# A minibinder interface on a putative amidase from Magnetofaba australis

The binder covered a patch of helix and loop on a putative N-acetylmuramoyl-L-alanine amidase from Magnetofaba australis, possibly one domain of the full protein. The patch mixed aromatic side chains with basic and polar ones. All structures were modeled, so every effect on binding described here is a prediction and not a measurement.

Target sequence: MVVIHCSATPNGRSHEVNEIRRWHMFERGWSDIGYHFVITVDGRIQAGRPMERPGAHARGCNQHSIGVCMVGEDAFSKAQERALSQLLSDLEAQLPDEFAVVGHRQLNPHKSCPGFDVARWRVGEAPFPLMAGAHIAQQEPSNGA

Starting binder, 92 residues: MSRRERQFRISRRNARRLVEAGGNELISASAEMDDGDEYGAVLKYDPERREFVLKLTDSDGDVAAEARVSEEGRILEVAFSDPDFAVFLPDQ

Here is the predicted structure of the unmutated complex.
């Protein structure tokens, strides 16, 4: 199982894996960053906790899951969308068994992390939440148009 | 007359160090439960209230319990945010 999280920081603000590692170790007291991967706002995939160790990212699920954190709260960059899709494709190629992809809120209903329905996004049933400035509108207004 | 309240025990050296740092240092420790979940503990000093604050954080990132402890080591407050910790205290 792969569980998608957010850092609960303002959308678009830059943060990196070593900064999150410090928050987890010093504010939460964990032995290391809780996530296995961090996807930065500019779409870099950074290694966190070693994959052979259980994370600290999803209570009750850590022994058999990989934690992936996207920097942000509930909307993310196009570079993050591409990086997440690439990471999941790489994990599919690397891991021997199929895995579900879910958001943290789908394991703990008291959480809003990562701010969208990951499971539906994964199967093409919901859009990826691009940052608010994008308005994704497709716009055409164009005249309008 | 009360039965003695439970005391949170901190080494005197560590307690002095946290007080002398004026709230700018902390002590942390982690523990893994039998199911592989990790809990973190952070002990800080609050110089405005002159109290130690111990926080336990579960692996969902939620504060599972918080305790405030006097400079003399007496537990002043205990709050549980996670019902699974509601029986954390000993029966005695």
């Amino acid at each position: 199982m792969v569980v998608i999280h957010c850092s609960a920081t303002p959308n678009g603000r830059s943060h990196e894996v070593n900064e999150i590692r410090r928050w987890h170790m010093f504010e939460r007291g964990w032995s290391d960053i809780g996530y296995h991967f961090v996807i930065t706002v500019d779409g870099r995939i950074q290694a966190g906790r070693p994959m052979e160790r259980p994370g600290a990212h999803a209570r009750g699920c850590n022994q058999h899951s990989i934690g992936v954190c996207m920097v942000g709260e509930d909307a993310f960059s196009k570079a993050q969308e591409r990086a997440l899709s690439q990471l999941l494709s790489d994990l599919e190629a690397q891991l021997p068994d199929e895995f579900a992809v879910v958001g943290h809120r789908q394991l703990n209903p008291h959480k809003s992390c990562p701010g969208f329905d990951v499971a539906r996004w994964r199967v093409g049933e919901a859009p990826f939440p691009l940052m608010a400035g994008a308005h994704i509108a497709q716009q055409e207004p164009s005249n309008g148009a | 007359m009360s039965r003695r309240e439970r005391q949170f025990r901190i080494s005197r050296r560590n307690a002095r160090r946290l007080v002398e740092a004026g709230g700018n240092e902390l002590i942390s420790a982690s523990a893994e439960m039998d199911d592989g979940d990790e809990y973190g503990a952070v002990l800080k000093y609050d110089p405005e209230r002159r109290e130690f604050v111990l926080k336990l954080t579960d692996s969902d990132g939620d504060v599972a319990a918080e305790a405030r402890v006097s400079e003399e080591g007496r537990i002043l407050e205990v709050a549980f945010s996670d019902p699974d910790f509601a029986v954390f205290l000993p029966d005695q």

In the starting model, the binder's Leu26 and Ser30 lay against the target's Phe26 and Trp30, respectively, and its Val42 and Thr57 against the target's Arg28. Binder Asp37 and Glu38 made polar contacts from the second strand, while the loop from Asp58 to Asp62 met the target around Arg59 and Lys111. Each candidate carried one or two swaps in the binder and was compared with the best design so far.

## The periphery and the surroundings of target Arg59

According to the prediction, Leu89 to Ile made the binder no better or worse at holding the target. Neither side chain kept a steady target contact from this loop near the binder's C terminus, and the swap was not retained.

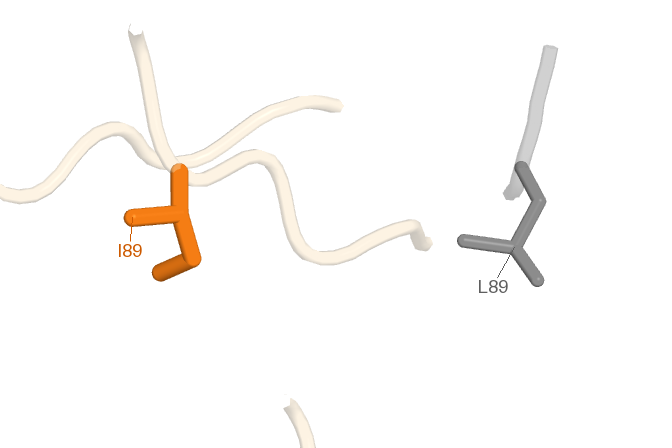
Leu89 to Ile, with the old binder laid onto the new pose and no target residue near enough to draw; close-ups show the old side chain in gray, the new in orange and target residues in blue. Dashes in these pictures mark polar contacts in a single prediction; a bond that most other predictions lack is treated as absent in the text.

A loop swap and a strand swap, Leu26 to Ile and Asp37 to Gln, left predicted binding about as it was and were set aside. Ile26 still rested on the target's Phe26. Gln37, like the aspartate, lay against target Arg59 and hydrogen bonded to Asn62 and the Gly60 backbone, suggesting that these bonds needed no negative charge. Meanwhile, the binder's Asp35 gained a salt bridge to Arg59 and its Asp84 lost one.

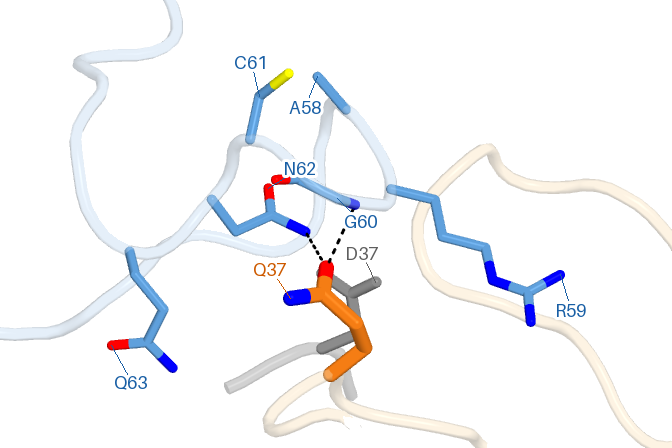
Asp37 to Gln, shown with target residues including Arg59, Gly60 and Asn62.

Introducing Ser28 to Asn with Ser59 to Asn lowered predicted binding sharply, and the pair was rejected. Ser28 had only grazed the target's Met25 and Gly29. Ser59 had been closely engaged, lying on target Ala56, pairing its backbone with those of His57 and Ala58, and hydrogen bonding to Asn62. The candidate could not be placed reliably on the target. Crowding at position 59 was a plausible cause, although the swaps were not separated.

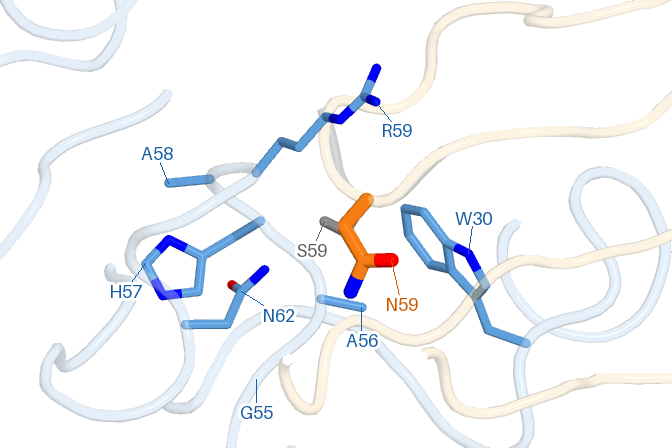
Ser59 to Asn, shown with target residues including Ala56, His57, Ala58 and Asn62.

The variant with Tyr39 to Val and Asp84 to Glu was predicted to bind better and became the best design so far. Tyr39 had brushed the target's Trp30 and Arg59, whereas Val39 brushed only Trp30. Glu84, on the second helix, preserved the salt bridge to Arg59, and the binder's Phe85 now packed against that arginine while Asp37 ceased to. Binder Ser28 also gained a hydrogen bond to the target's Met25 backbone, and Glu38 settled against target Ser31. A longer acid and a smaller side chain at position 39 may have eased the fit around Arg59, but neither swap could be credited alone.

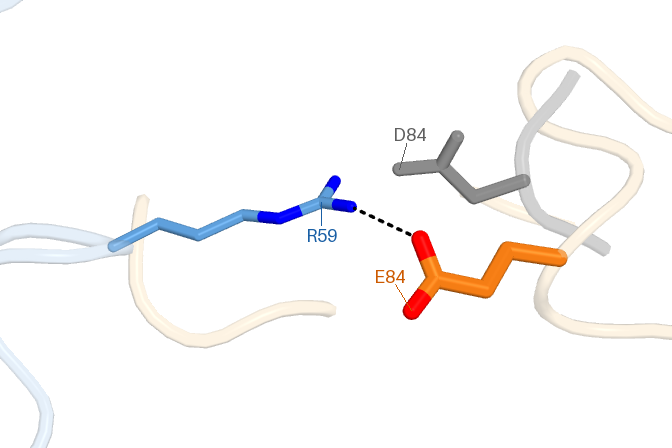
Asp84 to Glu beside target Arg59, with the old binder laid onto the new pose.

## The strands facing target Phe26 to Trp30

Leu26 to Ile, now on its own, was predicted to hold the target about equally well and was not adopted. Either side chain offered a hydrophobic surface to the target's Phe26 ring. Binder Glu38 lost its packing against target Ser31, with no evident cost.

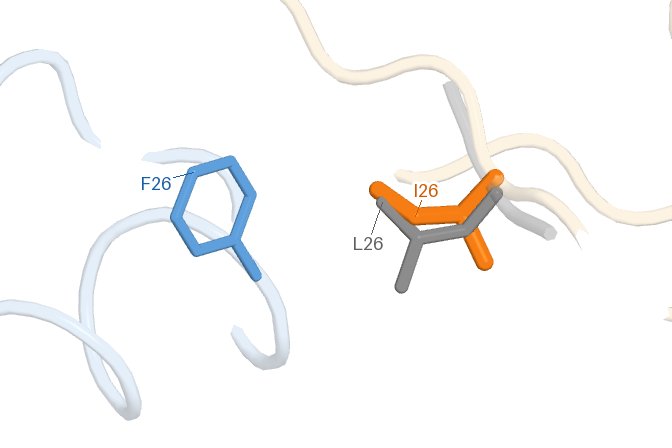
Leu26 to Ile beside target Phe26.

In the second strand and second helix, Gly40 to Glu and Glu84 to Gln greatly weakened predicted binding and were discarded. Gly40 had sat in slight contact with the target's Arg28, Gly29 and Trp30, where a long, charged side chain may have found no room. Glutamine at position 84 removed the charge that had paired with target Arg59. Since the model gave no dependable arrangement of the complex, either swap or both could have been responsible.

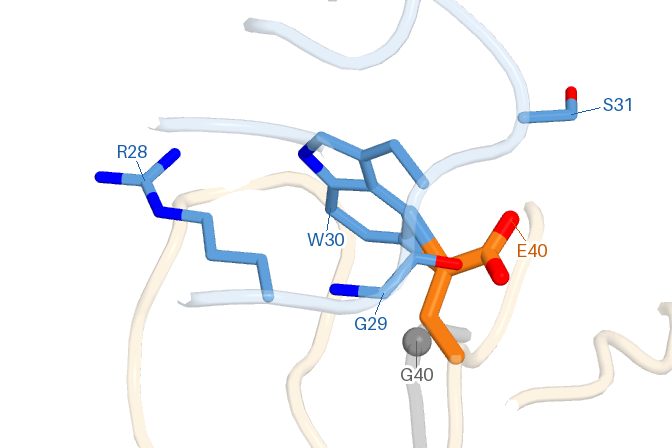
Gly40 to Glu, shown with target Arg28, Gly29, Trp30 and Ser31.

Introducing Ala29 to Leu and Glu84 to Trp lowered predicted binding, so neither was kept. Leu29, like the alanine, scarcely reached the target's Gly29. Trp84 gave up the salt bridge to target Arg59 and found no lasting contact in return. Elsewhere, binder Ser30 gained packing on target Ser31 and Thr57 a backbone hydrogen bond to Trp30, while the Ser28 bond to Met25 and the Glu38 packing on Ser31 disappeared. The lost charge pair was a likely, though unisolated, explanation.

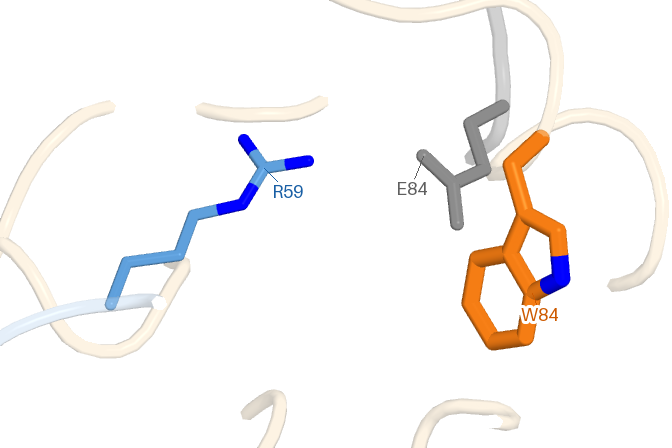
Glu84 to Trp beside target Arg59.

The Ser28 to Pro variant bound better in the prediction and was carried forward as the best design so far. At this position in the first strand, the hydrogen bond to the target's Met25 backbone gave way to packing against its Phe26. Proline rings often sit well on aromatic faces, and proline also restricts the backbone, so either property may have helped. The gain came although binder Glu38 no longer packed on target Ser31.

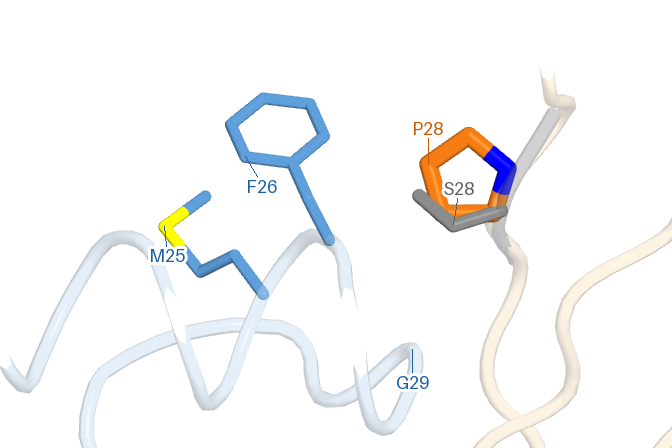
Ser28 to Pro, shown with target Met25, Phe26 and Gly29.

According to the prediction, Pro28 to Ile together with Ser59 to Val made the binder much worse at holding the target, and both were dropped. No trustworthy bound structure emerged to show what became of the proline's contact with target Phe26 or the serine's bonds to His57, Ala58 and Asn62. Valine is branched and lacks a hydroxyl, which may suit this close, polar site poorly. However, both candidates that replaced Ser59 also altered position 28, so its role remained an inference.

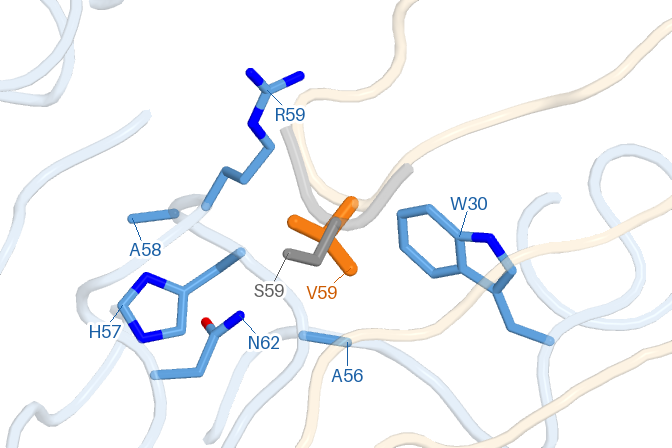
Ser59 to Val, shown with target residues including Ala56, His57, Ala58 and Asn62.

## An outer loop and the margins of the sheet

A charge reversal in a binder loop, Glu71 to Arg, left predicted binding essentially unchanged and was not retained. Neither residue engaged the target consistently. Binder Glu38 regained its packing on target Ser31, and Asp37 lost the packing it had by then made on target Asn62.

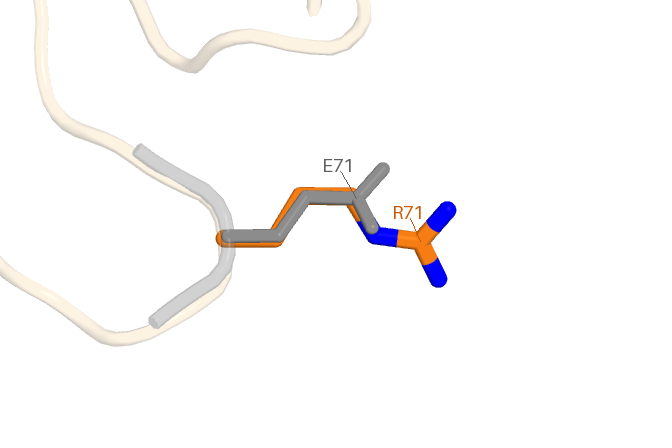
Glu71 to Arg, with no target residue near enough to draw.

Introducing Ala41 to Gly and Lys55 to Thr left predicted binding intact, and the best design so far stood. Position 41, in the second strand, skimmed the target's Arg28 and Gly29 with or without its methyl group. In the third strand, Thr55 lost the lysine's faint contact with target Glu27, and binder Val42 also stopped packing on that glutamate. These contacts appeared to contribute little.

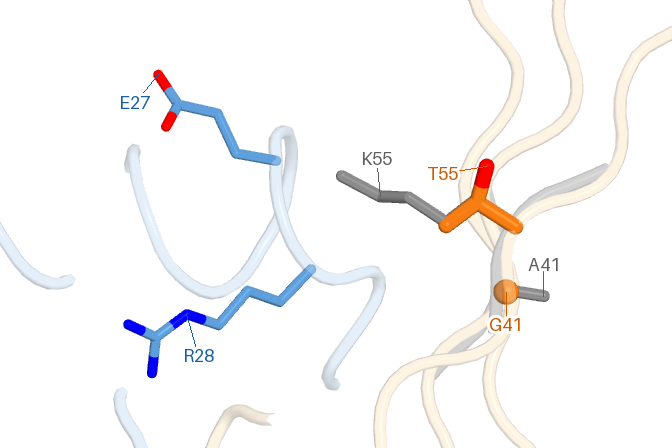
Ala41 to Gly and Lys55 to Thr, shown with target Glu27 and Arg28.

The variant with Leu26 to Val and Ala29 to Ser brought no predicted gain or loss and was passed over. The shorter valine only grazed the target's Phe26, and Ser29 remained as marginal to target Gly29 as the alanine had been. Binder Asp37 lost its packing on target Asn62. Pro28 may have covered Phe26 well enough to make the leucine's reach dispensable.

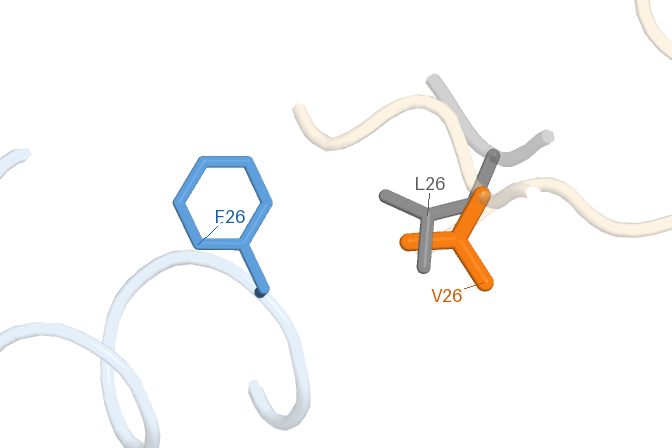
Leu26 to Val beside target Phe26.

Ala41 to Gly alone was predicted to make the binder no better or worse, and the alanine stayed. The light contact with target Arg28 and Gly29 persisted. Binder Met33 gained packing on target Arg59, and Glu38 on Ser31, but added contacts did not translate into a predicted benefit.

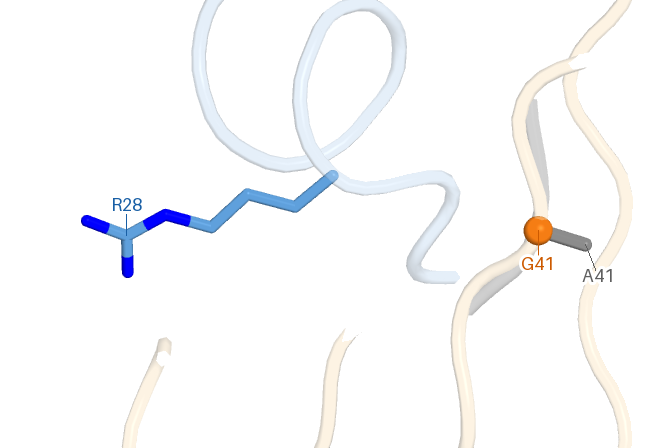
Ala41 to Gly beside target Arg28.

## The acidic loop and the face of the second strand

In the acidic loop and second helix, Asp62 to Gln and Glu84 to Trp weakened predicted binding and were rejected. The binder's Asp62 had formed a salt bridge with target Lys111, whereas Gln62 merely brushed Lys111 and Asn108. Trp84 again failed to replace the salt bridge to target Arg59. Losing charge pairs on this basic surface plausibly explained the decline, although the share due to Asp62 was unresolved.

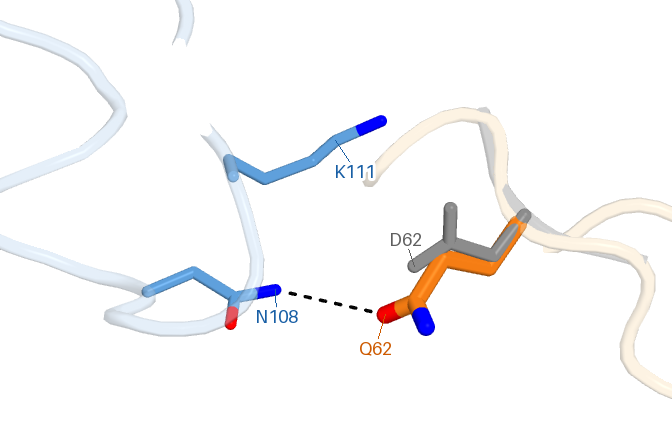
Asp62 to Gln, shown with target Asn108 and Lys111.

Introducing Gly36 to Thr lowered predicted binding steeply, and the glycine was kept. Its backbone had hydrogen bonded to the target's Gln63, which the threonine hardly touched. Neighboring Asp37 shifted its packing from target Asn62 to Arg59. This single swap accounted for the loss, perhaps because the second strand needed a close approach or a backbone conformation that a branched residue could not allow.

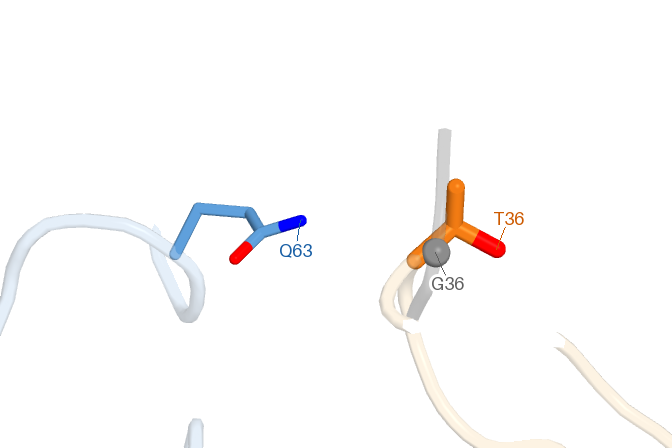
Gly36 to Thr beside target Gln63.

The variant with Pro28 to Met and Asp60 to Thr bound far worse in the prediction and was dropped. Met28 still packed on the target's Phe26, although binder Leu26 no longer did. Asp60 had packed on target Arg59 and His104, hydrogen bonded to His104, Asn108 and the Arg59 backbone, and bonded through its own backbone to Lys111. Thr60 retained only the bond to the Arg59 backbone. The collapse of this network was the likelier cause, but losing the proline may also have mattered.

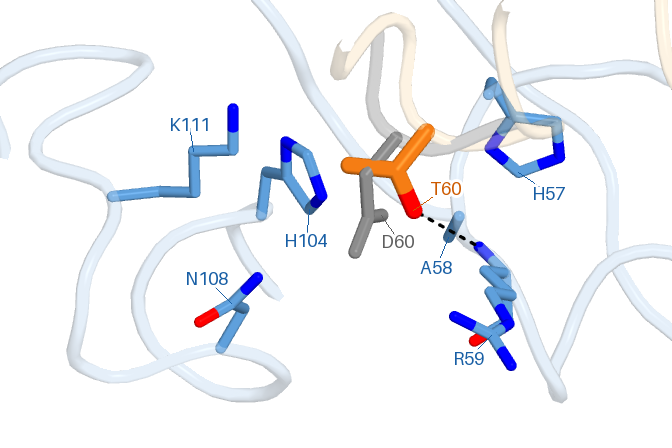
Asp60 to Thr, shown with target residues including Arg59, His104, Asn108 and Lys111.

## The whole interface

The best design overall combined Ser28 to Pro, Tyr39 to Val and Asp84 to Glu. It was predicted to bind far better than the starting design, with a confidently modeled interface.

Final binder: MSRRERQFRISRRNARRLVEAGGNELIPASAEMDDGDEVGAVLKYDPERREFVLKLTDSDGDVAAEARVSEEGRILEVAFSDPEFAVFLPDQ

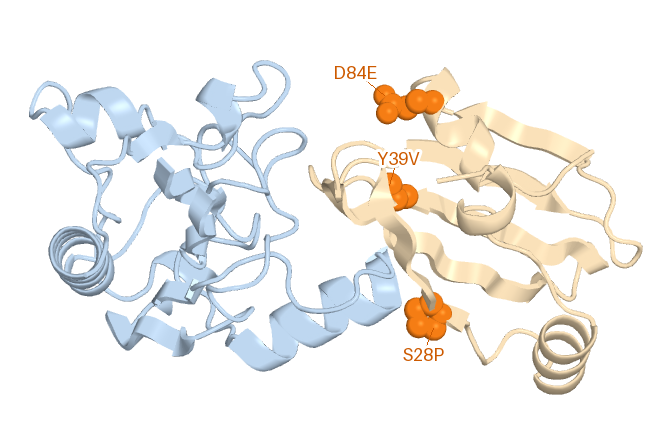
The final complex, with the target in pale blue, the binder in pale orange and the side chains that differ from the start as orange spheres.

The predictions favored a binder that met the target's basic residues with acids: Asp58 and Glu84 at Arg59, Glu38 at Arg49, and Asp62 at Lys111. Binder Asp60 supplied a compact hydrogen-bonding group for target His104 and Asn108, and Ser59 a small polar residue beside Ala56 to Ala58. Binder position 37 accepted either Asp or Gln for bonding to target Gly60 and Asn62.

For packing, the models favored proline at binder position 28 against target Phe26, with Leu, Ile or Val at position 26. Val39 and Glu84 were favored as a pair. Binder Phe85 on target Arg59, Ser30 on Trp30, and Val42 and Thr57 on Arg28 completed the interface but were never varied, while the swaps at positions 41, 55, 71 and 89 made little predicted difference.

The clearest change to avoid was replacing Gly36, opposite target Gln63, with a branched residue such as threonine. On the less certain evidence of paired swaps, the predictions also argued against enlarging Gly40 or Ser59 and against removing the acids at binder positions 60, 62 and 84.